The target is a metallophosphoesterase from Rossellomorea marisflavi: MEKIKKNSIPDKSRVIVIGDIHGKLDLLKELVQKVHVQRDDRLLFIGDLCEKGPDSSGVVDYIMELSVKSPNVHVLEGNCDTLVDDLMELNPDLIGYLNCREKSLFHEWMIKEDMTFSKGTGIEEMKNVLVNSFSKQIEWLSGLPTAIESERYLFVHAGIDPGEEWHETSRMEALT

The starting nanobody, numbered sequentially along its chain, was: EVQLVESGGGLVQAGGSLRLSCVASGITDDNSVMAWYRQPPGNERDWVATILREHIFYADSVKGRFTVSRDNAKNTLYLQMNSLEPEDTATYYCWDRENDIWGQGTLVTVSS

Co-folded model of the target and the binder:
């Protein structure tokens, strides 16, 4: 299901695009400081907030805090949204996915709740634990758009080829 | 179309209380992200608080003094302001993230 946010970025604004974060909170904070964001700038996080790095939960918290404080911070859906949707829908494939990984956002959160993720963990039990402690982050992630429009551009995570040009027909299909 | 109208501003003595309202017309989603901002005279607009469903985020300067609530039956967002200080003097605006719209603002003046 595609979520398109229309006309949220003025064409005249400087847009600072940040991607490939993958749980690297310390590097992310250093980068944001170094770019010297100005009042009229737009800061766009293009997904891939989580996984691989040491602090996916910290990256989520940091970006969520930035986005709730400023209308000029924009965040696109990444892989974390897919996992959150799977959790909320009680998709049993999520347990299989997590069993094949050593580290994920959900592993970090389970550890924070003094739980070890294991083969016997049921998805409903996991949902109950995580929603109790991380409902704020879960609700924030589930609300992220898949694309953001300006007058001239469509900003997307890497799942859409910008070279194809979004014709009016293709844009209307993405909005439905 | 969504429209936001703030009300409840006025003149109040330091240490006093005031309750602001933001009435939204045309909103159909109880889960919309909404926020309060304020613009002190001669200064830039500052963030005050954001509500995301049932979760509320506050600026450090207002924590413990201000409380946000939402009445979905009335499509109204509230800002309860207690222990007001002269530094709280500003025009207060509500904002709806989904529609990227602002109200016209309501002036709060806190006299010393």
């Amino acid at each position: 299901m595609e979520k398109i946010k229309k006309n949220s970025i003025p064409d005249k604004s400087r847009v600072i695009v940040i991607g490939d974060i993958h749980g690297k909170l310390d590097l992310l904070k250093e980068l944001v400081q170094k770019v010297h964001v100005q009042r009229d700038d737009r800061l766009l996080f293009i997904g891939d907030l989580c996984e691989k790095g040491p602090d996916s939960s910290g990256v989520v918290d940091y970006i969520m805090e930035l986005s709730v404080k400023s209308p000029n911070v924009h965040v696109l859906e990444g892989n974390c949204d897919t996992l959150v949707d799977d959790l909320m829908e009680l998709n049993p494939d999520l347990i299989g996915y997590l069993n094949c990984r050593e580290k994920s956002l959900f592993h970090e959160w389970m550890i924070k709740e003094d739980m070890t993720f294991s083969k016997g963990t049921g998805i409903e039990e996991m949902k109950n634990v995580l929603v109790n402690s991380f409902s704020k982050q879960i609700e924030w992630l589930s609300g992220l758009p898949t694309a953001i429009e300006s007058e001239r551009y469509l900003f997307v995570h890497a799942g859409i080829d910008p070279g194809e040009e979004w014709h009016e027909t293709s844009r209307m299909e993405a909005l439905t | 179309e969504v429209q936001l109208v703030e009300s409840g501003g006025g003149l109040v003595q330091a240490g006093g209380s005031l309750r602001l309202s933001c009435v939204a017309s045309g909103i159909t989603d109880d889960n919309s992200v909404m926020a309060w901002y304020r613009q002190p005279p001669g200064n830039e607009r500052d963030w005050v608080a954001t509500i995301l469903r049932e979760h509320i985020f506050y600026a450090d300067s207002v924590k413990g003094r201000f409380t946000v609530s939402r009445d979905n039956a009335k499509n109204t967002l509230y800002l309860q302001m207690n222990s007001l200080e002269p530094e709280d003097t500003a025009t207060y605006y509500c904002w709806d993230r989904e529609n990227d719209i602002w109200g016209q603002g309501t002036l709060v003046t806190v006299s010393s």

All structures here were computed rather than measured, so read every effect on binding as a prediction.

## Candidate 1: positions 33 and 52

The binder was mutated from V to T at position 33 in CDR1 and from L to M at position 52 in CDR2. V33 had no lasting target contact, while L52 rested against the target's W140. Seemingly, the pair raised predicted affinity above that of the start, and both mutations were kept.

T33 also lacked a lasting contact, but M52 reached target residues K136, E139 and W140. Flexible methionine may have fitted this helical surface better, though neither mutation was tested alone.

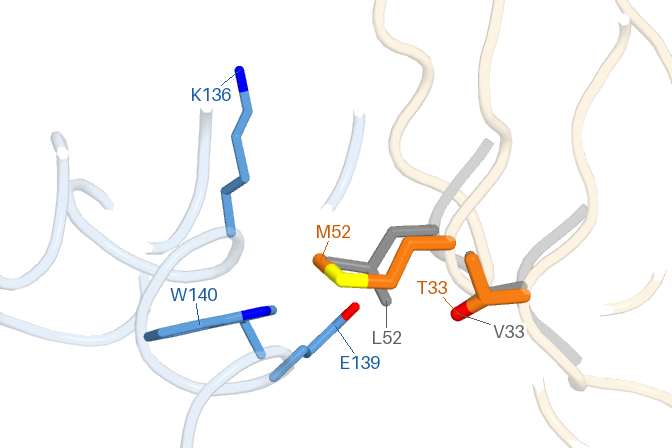
L to M at position 52 and V to T at position 33, with old side chains gray, new ones orange and target residues K136, E139 and W140 blue. Each close-up shows one of several predicted models, with close polar atoms joined by dashes; the text counts only contacts that most of the models share.

## Candidate 2: position 100

Next came D to K at position 100 in CDR3, where aspartate grazed the target's N7 and S8. Should the binder carry this lysine, its affinity was predicted to fall, so aspartate stayed.

K100 only brushed S8. Such faint contacts explain little, although a positive charge may have been unwelcome near the target's K5 and K6.

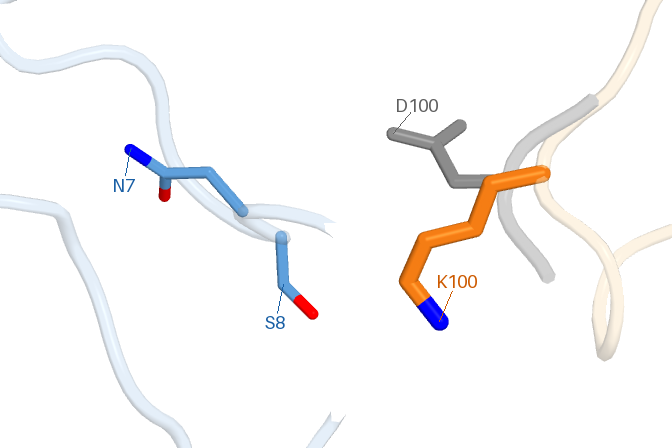
D to K at position 100, beside target residues N7 and S8.

## Candidate 3: positions 53 and 57

This candidate combined R to N at position 53 with F to N at position 57, both in CDR2. R53 lay against the target's E139, and F57 against its M64, V68 and K136. In silico, affinity declined sharply relative to the best design so far, and the pair was dropped.

No reliable binding pose emerged. Losing a ring from a largely hydrophobic patch was a plausible cause, but the two effects could not be separated.

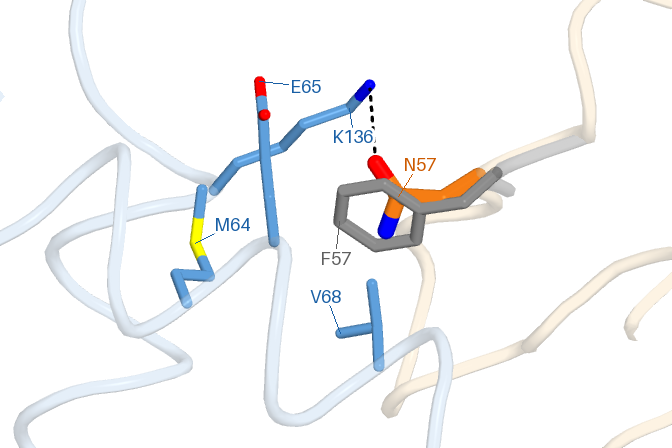
F to N at position 57, with target residues M64, E65, V68 and K136.

## Candidate 4: position 52

M to W at position 52 replaced the methionine touching the target's K136, E139 and W140. Predicted affinity appeared far lower than for the best design so far, and methionine stayed.

W52 kept E139 and W140 but lost K136, while the binder's R53 and H55 stopped packing against target E139 and S135, respectively. The rigid indole probably crowded its neighbours.

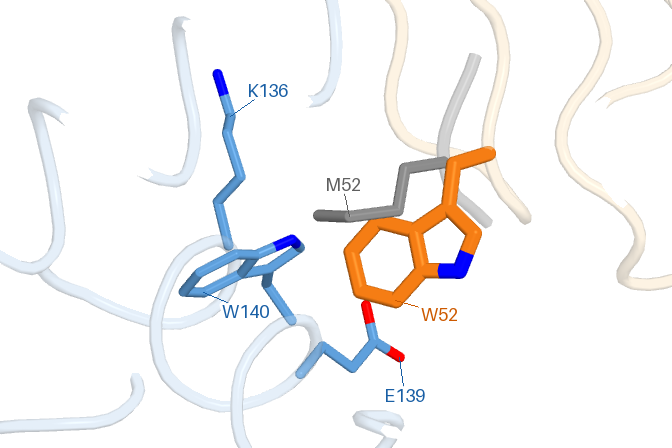
M to W at position 52, with target residues K136, E139 and W140.

## Candidate 5: position 57

F to Y at position 57 added a hydroxyl to the ring covering the target's M64, V68 and K136. With tyrosine there, affinity was expected to fall steeply, so it was rejected.

Y57 retained V68 and K136 but lost M64, and the binder's M52 lost target K136. The hydroxyl may have been costly to bury in this greasy spot.

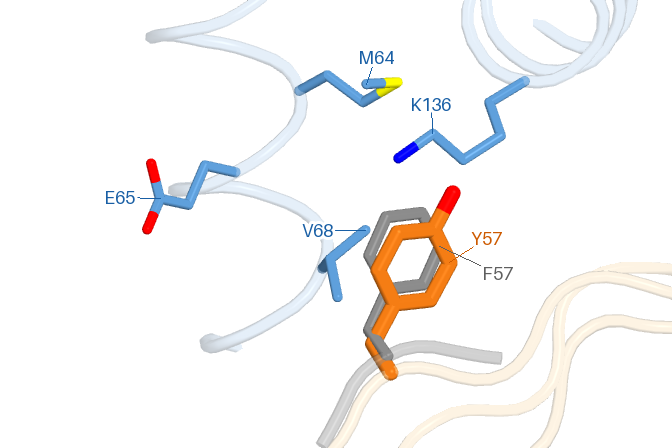
F to Y at position 57, with target residues M64, E65, V68 and K136.

## Candidate 6: position 55

H to F at position 55 in CDR2 replaced a histidine that hydrogen-bonded to the target's S135 and E139 and packed against both, as well as K136. Computed affinity was on par with the best design so far, and histidine remained.

F55 kept the packing without the hydrogen bonds, while the binder's M52 lost target K136. Those bonds perhaps offered little advantage over bonding to water.

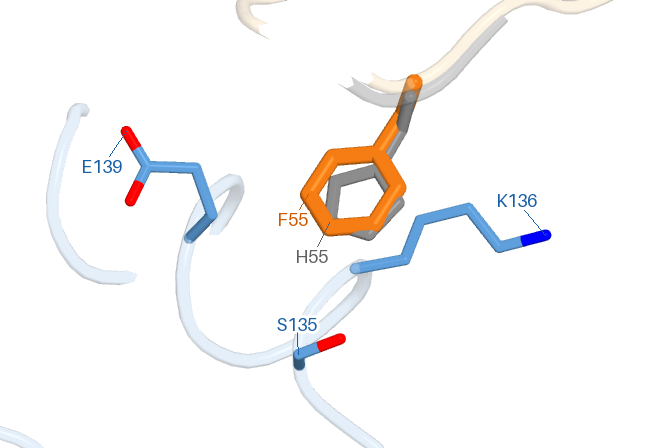
H to F at position 55, with target residues S135, K136 and E139.

## Candidate 7: positions 50 and 55

T to A at position 50 in CDR2 came with H to N at position 55. T50 touched the target's V68 and hydrogen-bonded to its backbone, while H55 engaged target S135, K136 and E139. Seemingly, predicted affinity was much lower, and neither mutation was kept.

A50 scarcely reached V68, and N55 touched only K136. Binder Y37 lost target P71 and binder W47 lost its bond to V68, though binder R97 gained one to the backbone of target S70. A looser hold around V68 may have mattered, but this pair alone could not establish that.

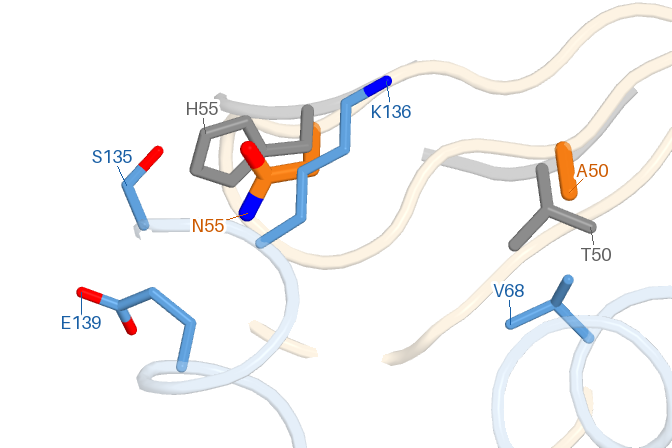
T to A at position 50 and H to N at position 55, with target residues V68, S135, K136 and E139.

## Candidate 8: position 97

R to L at position 97 in CDR3 replaced an arginine that hydrogen-bonded to the target's S67 backbone and sat near its similarly charged K5. Should the binder carry leucine here, a large drop in affinity was predicted, so arginine stayed.

L97 merely skimmed K5. Leucine's side chain cannot donate hydrogen bonds, and that loss apparently outweighed any relief from charge repulsion.

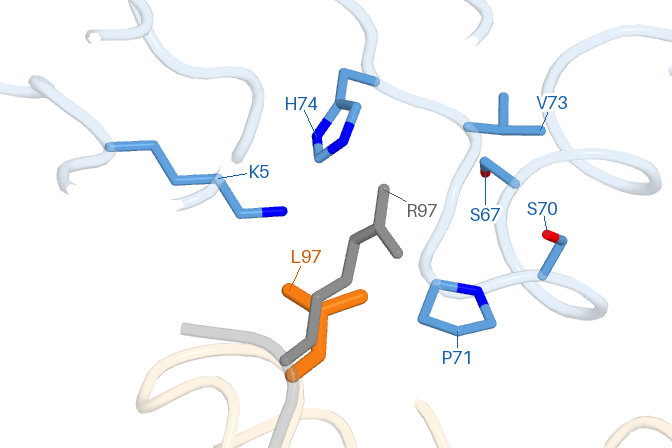
R to L at position 97, with target residues including K5, S67, S70 and V73.

## Candidate 9: position 57

F to L at position 57 put a branched side chain where the ring met the target's M64, V68 and K136. In silico, affinity declined relative to the best design so far, and phenylalanine was retained.

L57 reached V68 and K136 but not M64. Binder T50 lost V68, Y37 switched its bond from the target's K69 backbone to that of V68, and the binder backbone at 53 and 54 gained bonds to target E139. Hydrophobicity alone seemed insufficient without the ring's reach.

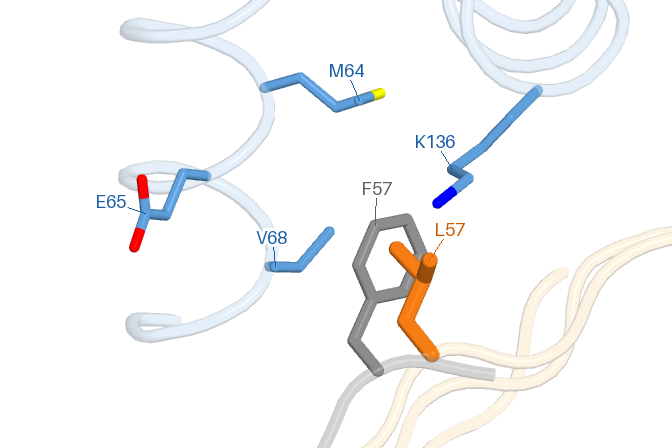
F to L at position 57, with target residues M64, E65, V68 and K136.

## Candidate 10: position 53

R to I at position 53 replaced the arginine lying against the target's E139. Predicted affinity came out higher than for the best design so far, and isoleucine was carried forward.

The binder backbone at I53, E54 and H55 now hydrogen-bonded to E139, although M52 lost target K136. Removing the long arginine may have let the loop settle around the carboxylate, which readily accepts bonds from backbone amides.

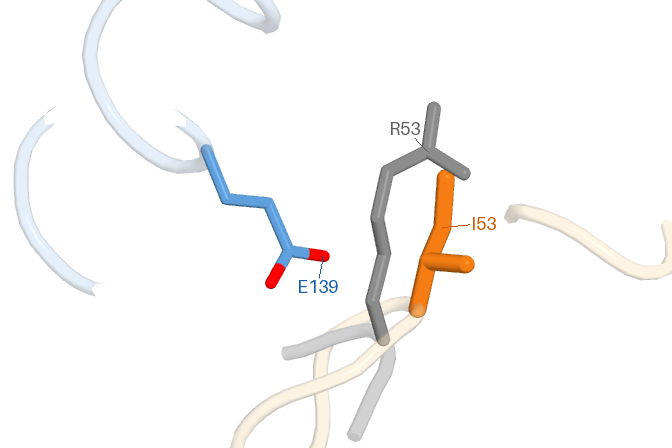
R to I at position 53, beside target residue E139.

## Candidate 11: position 98

E to Q at position 98 neutralized a CDR3 glutamate with no persistent target contact. With glutamine in place, affinity was expected to rise, and the mutation was kept.

Q98 bonded backbone to backbone with the target's S8. Binder R97 was no longer close to target K5 and gained bonds to the S70 and V73 backbones, while binder D100 formed a salt bridge with target R42. The benefit was probably indirect, through better seating of the whole loop.

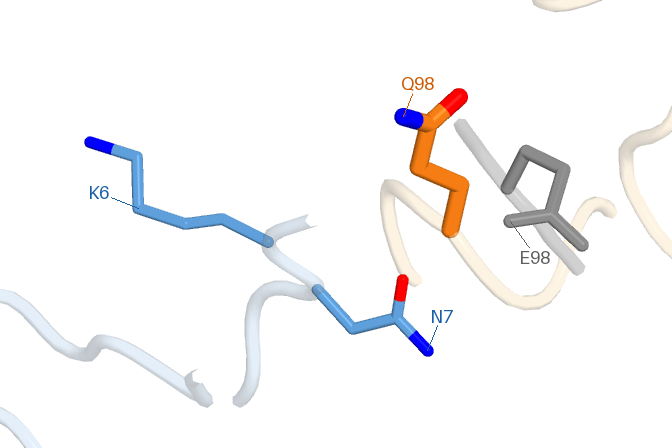
E to Q at position 98, with target residues K6 and N7.

## Candidate 12: position 99

N to Y at position 99 enlarged a CDR3 residue that only grazed the target's S8. Modelled affinity matched the best design so far, and asparagine stayed.

Y99 made the same glancing contact, suggesting that the ring found no useful surface to cover.

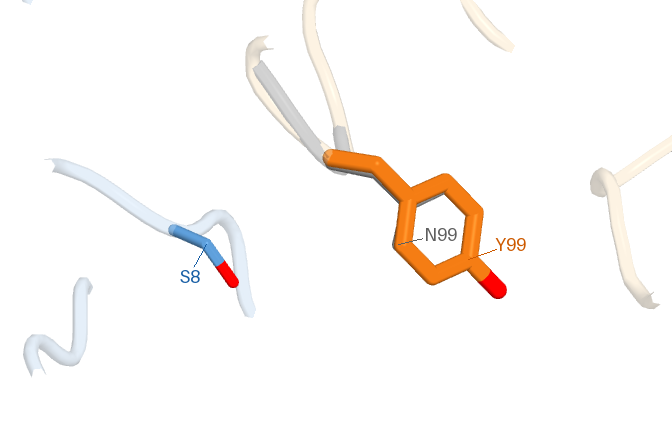
N to Y at position 99, beside target residue S8.

## Candidate 13: position 50

T to P at position 50 replaced the threonine that touched the target's V68 and bonded to its backbone. Seemingly, predicted affinity was lower, and proline was discarded.

P50 still touched V68 but made no hydrogen bond, and binder W47 lost both its bond and its packing there. New contact between binder Q98 and target N7 apparently could not offset the weakened anchor.

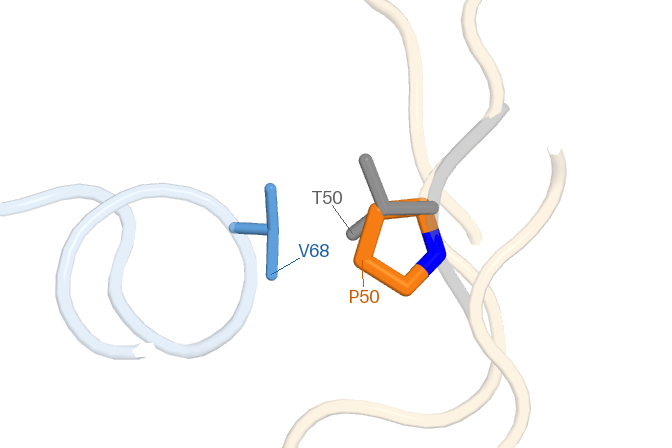
T to P at position 50, beside target residue V68.

## Candidate 14: position 99

N to D at position 99 introduced a negative charge where asparagine brushed the target's S8. Should the binder carry this aspartate, its affinity was predicted to hold steady, and it was not adopted.

D99 likewise hardly met S8. The position seemed too peripheral for either charge or size to matter much.

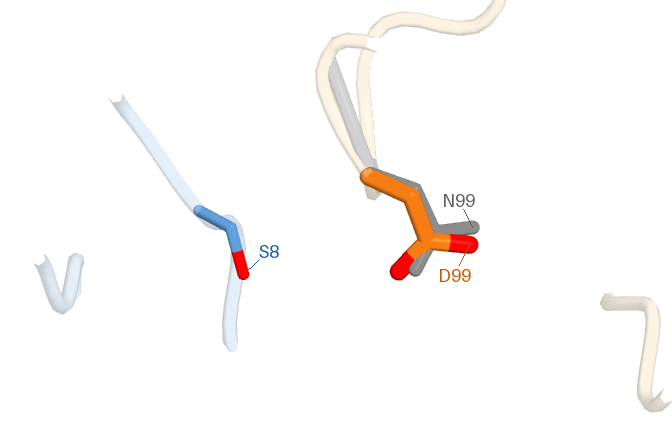
N to D at position 99, beside target residue S8.

## Candidate 15: positions 29 and 50

D to E at position 29 in CDR1 was paired with T to E at position 50. D29 had no stable target contact, whereas T50 packed and hydrogen-bonded at the target's V68. In silico, affinity fell far below the best design so far, and both were dropped.

The binder adopted a different pose, with E29 salt-bridged to target K69 and E50 making no lasting contact. A carboxylate may have suited the V68 site poorly, though neither mutation was isolated.

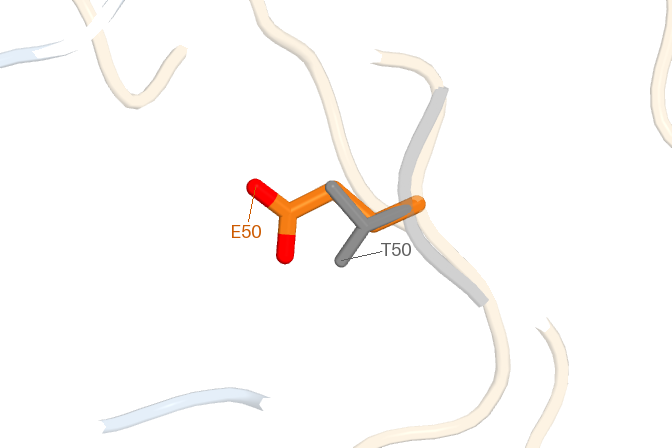
T to E at position 50, with the old binder laid onto the new pose and no target residue close enough to draw.

## Candidate 16: position 97

R to I at position 97 replaced an arginine now bonded to the target backbone at S67, S70 and V73. Predicted affinity appeared far lower, so arginine remained.

I97 only skimmed the target's K5 and K6. Binder Q98 traded its bond with target S8 for one to the I4 backbone, and binder D100 lost its salt bridge to target R42. As with leucine, the likely problem was losing arginine's hydrogen bonds, which may also have positioned CDR3.

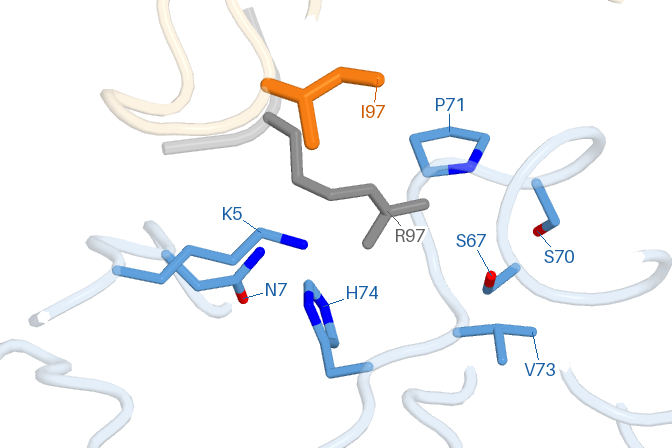
R to I at position 97, with target residues including K5, S67, S70 and V73.

## Candidate 17: position 53

I to L at position 53 altered a residue whose backbone bonded to the target's E139. With leucine there, affinity was expected to stay about level, and isoleucine was retained.

L53 made the same bond, consistent with a backbone contact that depended little on side-chain branching.

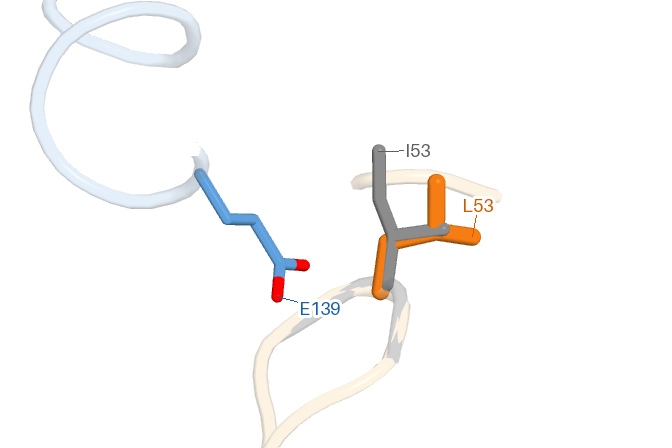
I to L at position 53, beside target residue E139.

## Candidate 18: position 55

H to N at position 55 was made alone. Histidine bonded to the target's S135 and E139 and rested against S135 and K136. Computed affinity was on par with the best design so far, and histidine stayed.

N55 kept bonds to S135 and E139, added one to the S135 backbone and still touched K136. This tolerance pointed to the alanine as the likelier problem in candidate 7, although the surrounding design had since changed.

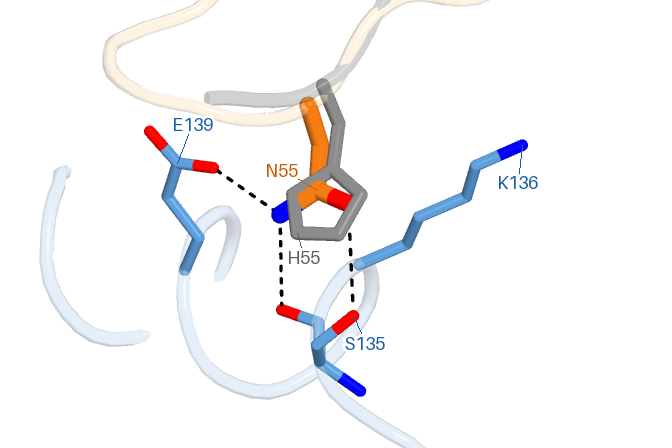
H to N at position 55, with target residues S135, K136 and E139.

## The resulting design

Candidate 11 was the best overall, with a confidently modelled interface and far better predicted binding than the start. It carried V to T at position 33, L to M at position 52, R to I at position 53 and E to Q at position 98.

Its sequence was: EVQLVESGGGLVQAGGSLRLSCVASGITDDNSTMAWYRQPPGNERDWVATIMIEHIFYADSVKGRFTVSRDNAKNTLYLQMNSLEPEDTATYYCWDRQNDIWGQGTLVTVSS

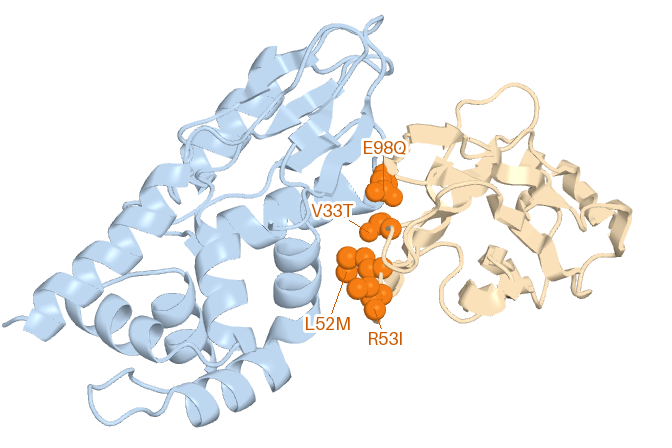
The final complex, with the target pale blue, the binder pale orange and side chains that differ from the start as orange spheres.

## What this target wants

The predictions favored three binder anchors: threonine at 50 to bond to the target's V68 backbone, phenylalanine at 57 to cover its M64, V68 and K136, and arginine at 97 to bond to its backbone at S67, S70 and V73. Binder residues Y37, W47, W95 and W102 supplied further contacts around target V68, K69 and P71, and binder E44 paired with target R39, but none of these was mutated.

Near the target's E139 and W140, the models favored flexible methionine at binder position 52 and an aliphatic residue at 53, with the loop backbone bonding to E139. In CDR3, they preferred neutral glutamine at 98 and aspartate over lysine at 100. Positions 55 and 99 tolerated the single mutations tried. The changes to avoid, by these predictions, were tryptophan at 52, a smaller or more polar residue at 57, and loss of the side-chain hydrogen-bond donors at 50 and 97.